The binder, a nanobody, covers a surface built from helices, strands and loops on an Actinomycetes protein of the nuclear transport factor 2 family.

Target sequence: MSTPTISQQYVAAVNAADLDTLLALFAADAVLEHPMGTFATSEERGRFYSEVVFAGRAQTTIVSTSRDGDREWVEIEAISPLGEPGNKVHAADLFELDEAGRIRRLAIYYR

Starting nanobody: EVQLVESGGGVVQPGGSLRLSCAASGFTFFDLWDSWVRQAPGKGPEWVSSIHPFFGIILYADSVKGRFTISRDNSKNTLYLQMNSLRPEDTALYYCAKEIFNPSKTKIYSSQGTLVTVSS

Folding the sequences together gives this model.
């Protein structure tokens, strides 16, 4: 596979703490839905990733994926190297893409 | 609005133990960092310990490592500080702080404090 999927690009950007690359994956009018709230602007999404995800030095792994059209469910596990041993975050992410292949909606659900 | 209610302070002998609690009242919320801070008489605030509950990150000031343990009960939204092997220099007003994240801005809430006195 020569071209990574949107979810593969997302996880790589998260693991690299590359905010500019990560935010560029989203459509300008995209919505990130999370238990912490709804992030409807690029500035709000940037605050979430920098203040929550990157601050914890999150390292994420795709466990499984399922794609149907412009929707992809991704099972993700995440750890922090700063965290207690054995602590692991389990999430399911729903990626909904627009016609240009950018994220229009990302919904994050935790176990 | 979130309110923080702490308890567990008091007077103990050197070498003794105390357990501080800091309970959040109100609706469920998402914490970034929960912290304990202390202020000895006539001194500025000193950070003691922090926990990041989402990633399970726990940090301690060097002065308390090995003697104090921070923990959290998520079901009760309560932060704890177990203080063992207490010394006179641990005498201070102890308060908790919670950093609550939301899309528009992060808010920090602090408790009023509970006095811990370690003396013979």
């Amino acid at each position: 596979m020569s071209t990574p999927t949107i979810s593969q690009q997302y996880v790589a950007a998260v693991n690299a703490a590359d905010l500019d690359t990560l935010l560029a994956l989203f459509a300008a009018d995209a919505v990130l839905e999370h238990p912490m709230g709804t992030f409807a602007t690029s500035e709000e999404r940037g605050r979430f990733y920098s203040e929550v995800v990157f601050a914890g030095r999150a390292q994420t792994t795709i466990v499984s994926t399922s794609r149907d059209g412009d929707r992809e469910w991704v099972e993700i596990e995440a750890i922090s190297p700063l965290g207690e041993p054995g602590n692991k975050v389990h999430a399911a992410d729903l990626f909904e893409l627009d016609e240009a292949g950018r994220i229009r909606r990302l919904a994050i659900y935790y176990r | 609005e979130v309110q923080l209610v702490e308890s567990g302070g008091g007077v103990v002998q050197p070498g003794g133990s105390l357990r501080l609690s800091c309970a959040a009242s109100g609706f469920t919320f998402f914490d970034l960092w929960d912290s304990w801070v202390r202020q000895a008489p006539g001194k500025g605030p000193e950070w003691v310990s922090s926990i990041h509950p989402f990633f399970g990150i726990i940090l301690y000031a060097d002065s308390v490592k090995g003697r104090f343990t921070i923990s959290r009960d998520n079901s009760k939204n309560t932060l704890y500080l177990q203080m063992n092997s207490l010394r006179p220099e641990d005498t201070a007003l102890y308060y908790c702080a919670k950093e609550i994240f939301n899309p528009s801005k992060t808010k920090i809430y602090s408790s009023q404090g509970t006095l811990v006195t370690v003396s013979s």

One part of this surface sets the target's nonpolar Met36, Phe39, Phe48 and Val52 beside the charged Glu44, Arg47 and Glu51. Another includes Val89 and Tyr110 on strands and a loop bearing Ser80, Leu82 and Glu84. All structures and binding effects here are computed, not measured. Mutations are always in the binder, and each mutant is built from and compared with the working design, the best so far. Numbering is sequential along each chain and follows no antibody scheme.

## Mutant 1

Binder Leu32 lies against target Val52, and binder Phe54 against target Val89 and Tyr110. What does Leu32Tyr/Phe54Thr do?

Prediction: A large predicted loss, with no reliable binding pose. Tyrosine may crowd the helix, or threonine may cover the strands poorly; the two effects cannot be separated.

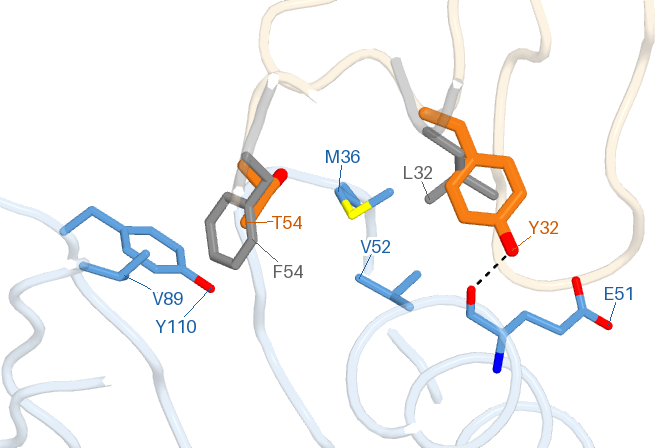
Leu32Tyr/Phe54Thr, with old side chains gray, new ones orange, and target Met36, Glu51, Val52, Val89 and Tyr110 blue. In every panel, a dashed line is a polar contact in that particular model; the discussion ignores those that don't recur across predictions.

## Mutant 2

Binder Phe101 nestles among target Met36, Phe39, Arg47, Phe48, Glu51 and Val52, while binder Ser104 grazes Arg47. How does Phe101Trp/Ser104Tyr fare?

Prediction: The pair is predicted to be neutral and is not kept. Tryptophan retains those neighbors and hydrogen-bonds to Glu51, and tyrosine bonds to target Glu44. Binder Asn102 and Thr106 lose their hydrogen bonds to Arg47, perhaps canceling the benefit.

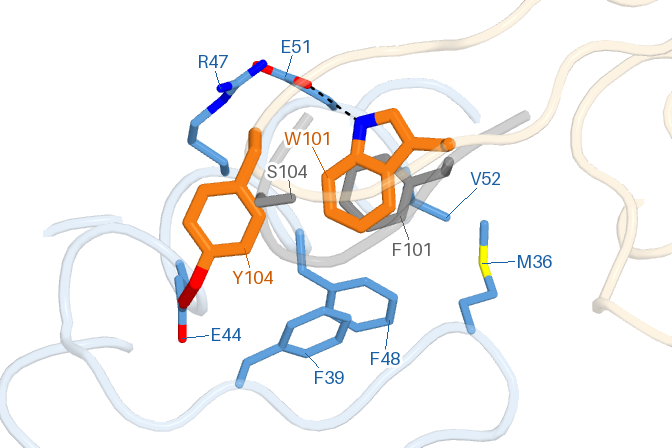
Phe101Trp/Ser104Tyr with target Phe39, Glu44, Arg47 and Glu51.

## Mutant 3

Binder Phe54, in CDR2, rests on target Val89 and Tyr110. What follows from Phe54Leu?

Prediction: Predicted affinity increases, and Leu54 enters the working design. It touches the same two residues, so contacts alone do not explain the gain. A smaller, still hydrophobic side chain may fit more comfortably.

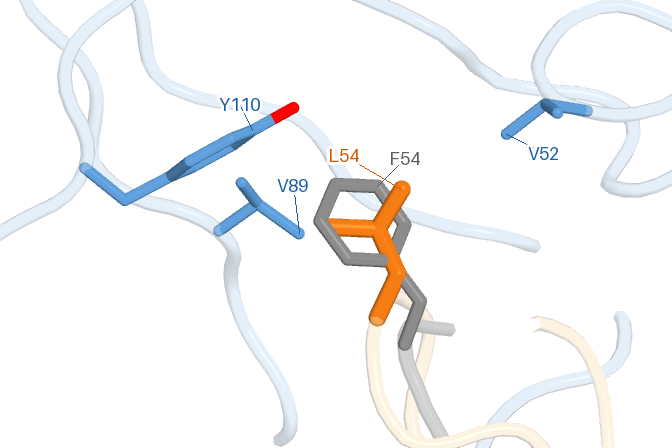
Phe54Leu with target Val52, Val89 and Tyr110.

## Mutant 4

In CDR3, Asn102 makes a backbone hydrogen bond with target Arg47, which binder Ser104 only brushes. What is the effect of Asn102Thr/Ser104Thr?

Prediction: The predicted effect is positive, and both threonines are carried forward. The hydrogen bond persists, and Thr104 lightly touches target Glu44 and Arg47. With contacts so similar, one possibility is that the branched side chains steady the loop.

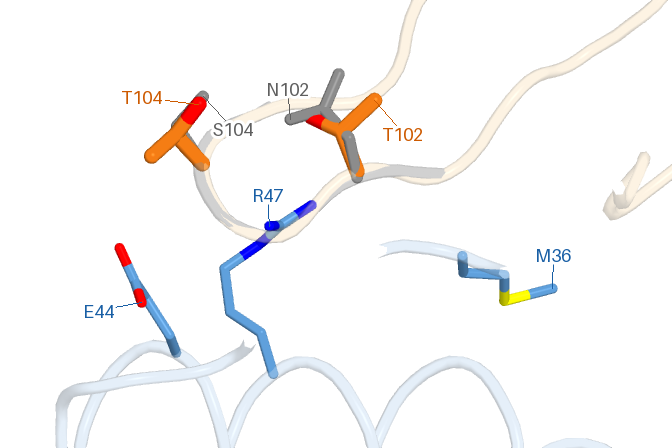
Asn102Thr/Ser104Thr with target Met36, Glu44 and Arg47.

## Mutant 5

Binder Phe30 meets target Pro35, Met36 and Tyr110, and binder Asp31 grazes Met36. In CDR3, Phe101 fills the pocket by target Phe48, and Pro103 lies along target Gly37, Thr38 and Phe39. What happens with Phe30Ala/Asp31Gly/Phe101Leu/Pro103Ser?

Prediction: The set is predicted to be strongly deleterious, and no convincing complex emerges. Shrinking several side chains together probably removes too much nonpolar contact.

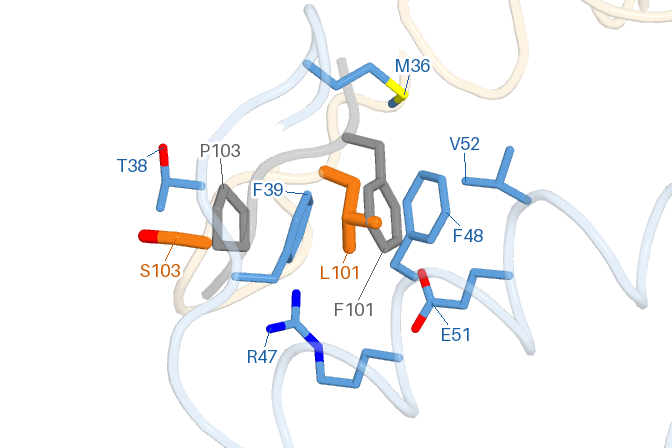
Phe101Leu/Pro103Ser with target Met36, Thr38, Phe39 and Phe48.

## Mutant 6

The ring of Phe30, in CDR1, reaches target Pro35, Met36 and Tyr110. How does Phe30Pro compare?

Prediction: Predicted affinity decreases sharply. Proline keeps Pro35 and Met36 but misses Tyr110, and CDR2 contacts rearrange, with binder Leu54 leaving target Val89. The aromatic ring's reach may help seat both loops.

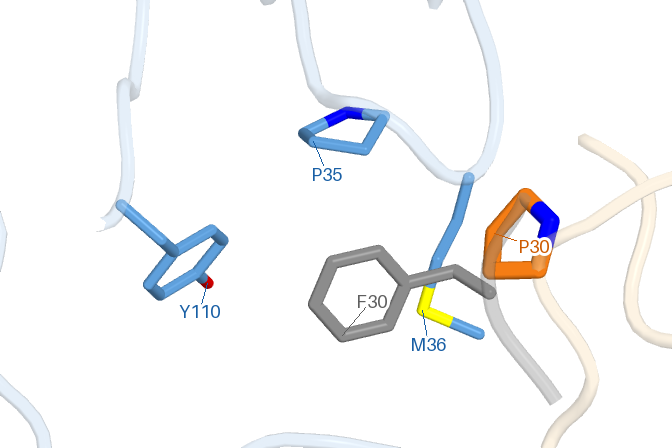
Phe30Pro with target Pro35, Met36 and Tyr110.

## Mutant 7

Binder His52 has no consistent contact with the target. What does His52Phe do?

Prediction: Predicted affinity is essentially unchanged, so the working design keeps histidine. Phenylalanine does reach target Val52 and Gly56, a reminder that added contact need not bring a gain.

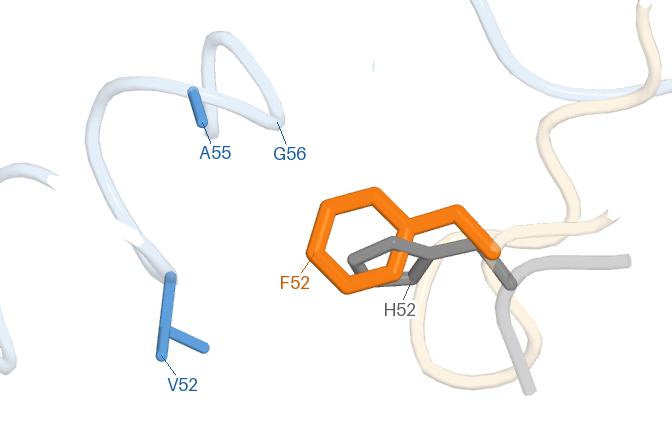
His52Phe with target Val52, Ala55 and Gly56.

## Mutant 8

Binder Leu54 sits against target Val89 and Tyr110, and binder Lys105 skims target Arg47. How does Leu54Trp/Lys105Tyr fare?

Prediction: The predicted effect is negative. Tryptophan keeps Tyr110 but trades Val89 for target Val52, while tyrosine still only skims Arg47. Excess bulk at position 54 would fit leucine's advantage over phenylalanine, though Lys105Tyr may contribute.

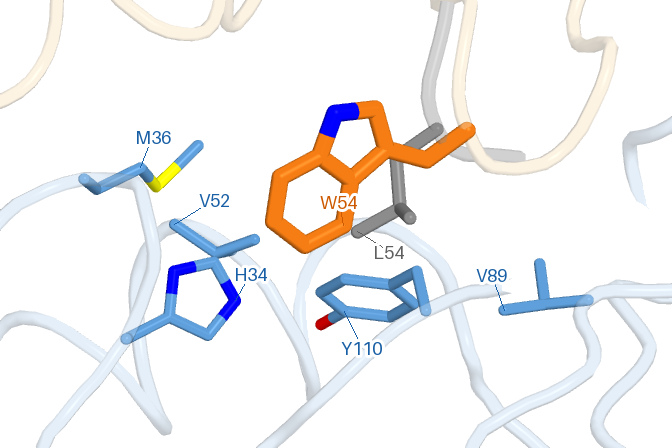
Leu54Trp with target Val52, Val89 and Tyr110.

## Mutant 9

Binder Phe30 contacts target Pro35, Met36 and Tyr110, whereas binder His52 lacks a regular partner. What comes of combining Phe30Pro/His52Phe?

Prediction: A large predicted loss results. Phe52 again meets target Val52 and Gly56, but Pro30 hardly reaches Met36, and binder Leu54 loses target Val89. Given the two single mutants, proline is the likely cause.

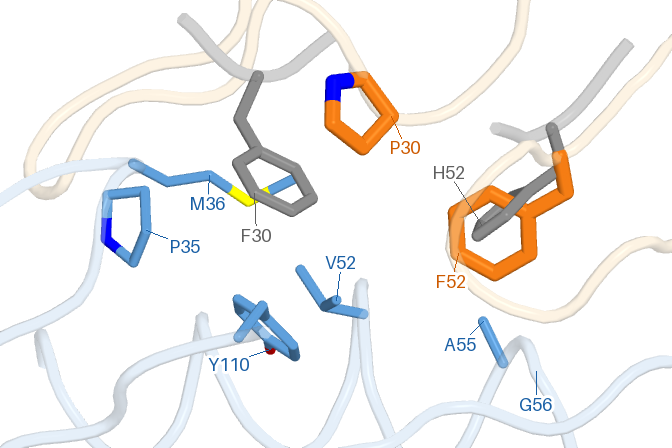
Phe30Pro/His52Phe with target Pro35, Met36, Val52, Gly56 and Tyr110.

## Mutant 10

Binder His52 and Pro53 make no lasting target contact, Ile58 leans on target Glu84, and Lys105 grazes target Arg47. What does His52Phe/Pro53Val/Ile58Lys/Lys105Thr do?

Prediction: The set is predicted to be beneficial, and all four mutations join the working design. Lys58 forms a salt bridge with Glu84, and Phe52 covers target Val52, Ala55 and Gly56. Binder Val53 and Thr105 add no contacts. Binder Phe55 gains target Ala78 and Ile79, although binder Gly56 loses its backbone hydrogen bond to Glu84. Charge pairing and broader packing plausibly help, but no single mutation can take the credit.

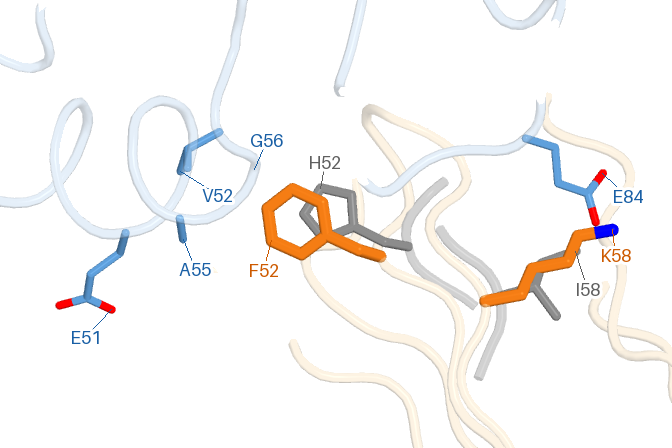
His52Phe/Ile58Lys with target Val52, Ala55, Gly56 and Glu84.

## Mutant 11

Binder Phe52 now covers target Val52, Ala55 and Gly56, and binder Thr102 has a backbone hydrogen bond with target Arg47. What follows from Phe52His/Thr102Asn?

Prediction: Predicted affinity decreases. Asparagine keeps the bond, but histidine only brushes Val52, and binder Phe55 and Ile57 lose some packing. Either reversion could be responsible; Phe52 may matter more here than in mutant 7.

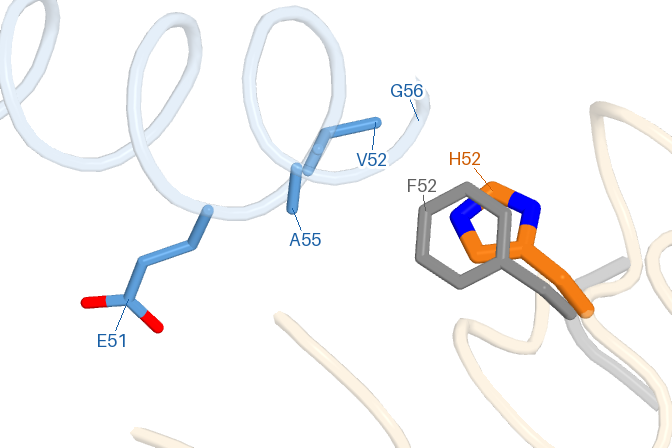
Phe52His with target Glu51, Val52, Ala55 and Gly56.

## Mutant 12

Binder Asp31 grazes target Met36, binder Phe52 and Phe101 both contact target Val52, and binder Pro103 lines the target strand around Thr38. How does Asp31Leu/Phe52Trp/Phe101Gln/Pro103Leu compare?

Prediction: The predicted effect is strongly negative, and the binder cannot be placed with confidence. Polar glutamine in the largely nonpolar pocket of position 101 is one suspect among the four.

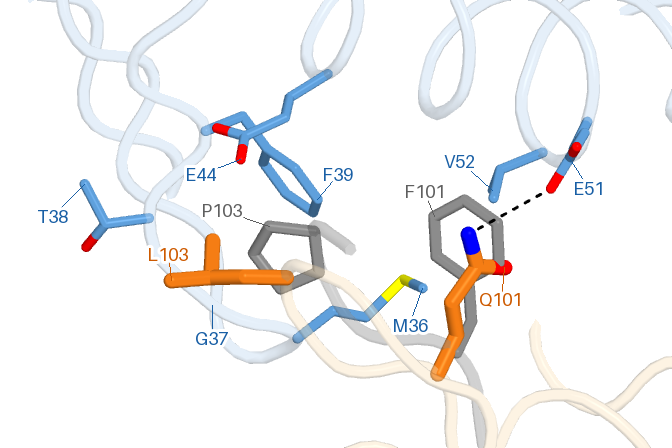
Phe101Gln/Pro103Leu with target Met36, Thr38, Phe39 and Val52.

## Mutant 13

Binder Phe30 and Leu32 share target Met36, and binder Pro103 lies along the target strand at Thr38. Binder Phe55 sits among target Gly56, Ala58, Ala78, Ile79, Ser80 and Val89. What happens with Phe30Tyr/Leu32Phe/Phe55Asn/Pro103Gln?

Prediction: Predicted affinity decreases steeply, with no dependable pose to inspect. Polar replacements at 55 and 103 may undo packing on two separate patches, though the larger CDR1 residues could also interfere.

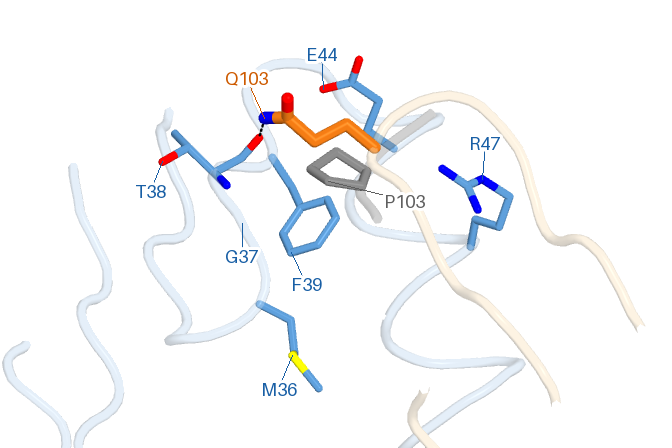
Pro103Gln with target Gly37, Thr38, Phe39 and Glu44.

## Mutant 14

Binder Phe30 and Leu32 touch target Met36, binder Phe55 fills the hollow by target Ala78, and binder Ile57 meets target Gly56, Ser80 and Leu82. What does Phe30Ile/Leu32Tyr/Phe55Arg/Ile57Leu do?

Prediction: The predicted loss is large, and the binder shifts on the target. Ile30 and Tyr32 lose steady contact, Arg55 lies on target Tyr110, and Leu57 just reaches target Asn87 and Val89. New contacts from binder Leu59 and Tyr60 do not compensate. Charged arginine may be ill suited to the mostly nonpolar hollow.

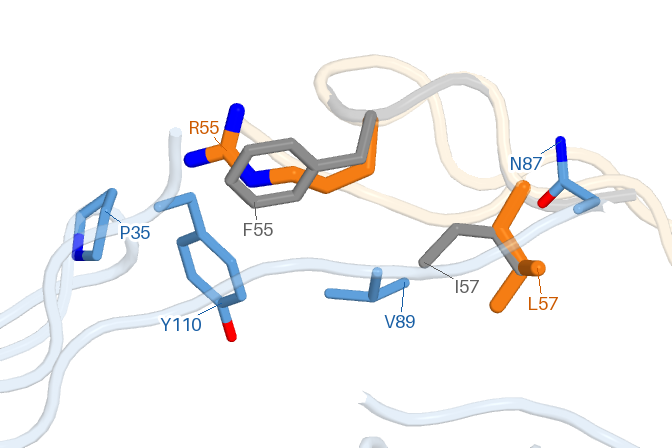
Phe55Arg/Ile57Leu with target Pro35, Asn87, Val89 and Tyr110, the old binder overlaid on the new pose.

## Mutant 15

Binder Phe52 covers the target helix at Ala55, binder Pro103 hugs target Gly37, Thr38, Phe39 and Glu44, and binder Thr104 and Thr105 brush target Arg47. How does Phe52His/Pro103Gly/Thr104Ser/Thr105Lys fare?

Prediction: It is predicted to be highly deleterious. Gly103 and Ser104 make backbone hydrogen bonds with Arg47, but binder Thr102 loses its own. Proline's packing disappears, and histidine scarcely touches target Val52. Less buried surface and a floppier CDR3 probably both contribute.

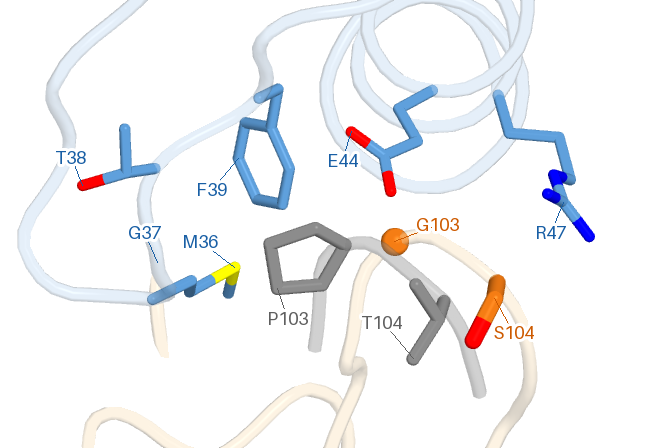
Pro103Gly/Thr104Ser with target Gly37, Thr38, Phe39, Glu44 and Arg47.

## Mutant 16

Binder Phe101 is surrounded by target Met36, Phe39, Arg47, Phe48, Glu51 and Val52. What is the effect of Phe101Asp?

Prediction: This mutation alone brings a large predicted loss. Aspartate gives up the ring's packing and puts a negative charge near Glu51, while binder Leu32 and Phe52 also lose contacts. An emptied pocket and charge repulsion are the likely reasons.

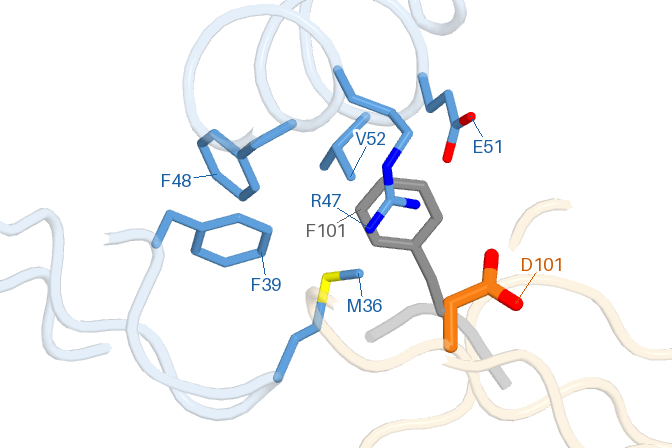
Phe101Asp with target Met36, Phe39, Arg47, Phe48, Glu51 and Val52.

## Mutant 17

Binder Leu32 and Phe52 share target Val52, binder Ile57 rests on the target loop at Leu82, and binder Thr106 hydrogen-bonds to target Arg47. What follows from Leu32Ile/Phe52Val/Ile57Leu/Thr106Tyr?

Prediction: Predicted affinity decreases greatly, and no trustworthy pose remains to explain why. Three swaps preserve hydrophobic character, so shape may matter, or tyrosine may disrupt the bond to Arg47.

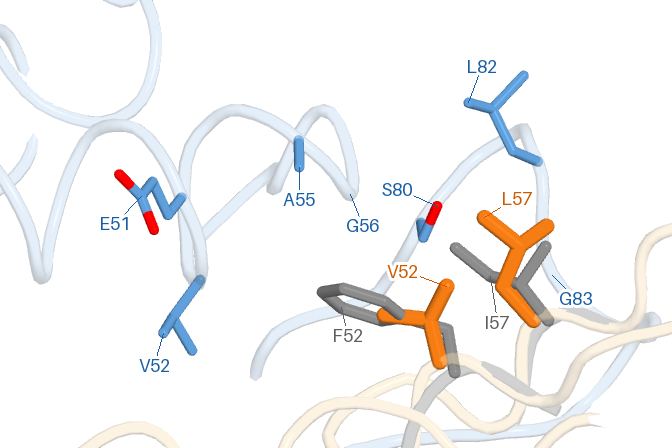
Phe52Val/Ile57Leu with target Val52, Ala55, Gly56, Ser80 and Leu82.

## What the target wants

The best design is mutant 10, with a large predicted gain over the start and a confidently modelled interface. It carries His52Phe/Pro53Val/Phe54Leu/Ile58Lys/Asn102Thr/Ser104Thr/Lys105Thr.

Final sequence: EVQLVESGGGVVQPGGSLRLSCAASGFTFFDLWDSWVRQAPGKGPEWVSSIFVLFGIKLYADSVKGRFTISRDNSKNTLYLQMNSLRPEDTALYYCAKEIFTPTTTKIYSSQGTLVTVSS

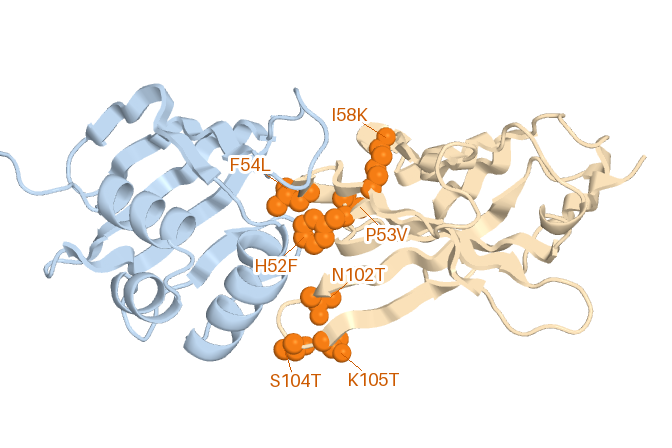
The final complex, with the target pale blue, the binder pale orange, and side chains that differ from the start as orange spheres.

The predictions favor aromatic rings at binder positions 30 and 101, the first spanning target Pro35, Met36 and Tyr110, the second filling the pocket by target Phe39 and Phe48. At binder position 54, they prefer medium-sized leucine to phenylalanine. Single mutations support these three conclusions.

Combined mutations and modelled contacts suggest the rest: hydrophobic binder Leu32, Phe52, Phe55 and Ile57, a lysine at 58 opposite target Glu84, and a proline at 103 against the target strand, flanked by threonines. Binder positions 102, 103 and 106 supply hydrogen bonds with target Arg47.

The predictions disfavor aspartate at 101 and proline at 30. Less certainly, they argue against very bulky or small polar residues at 54, polar or charged ones at 55, and replacing Leu32 or Pro103.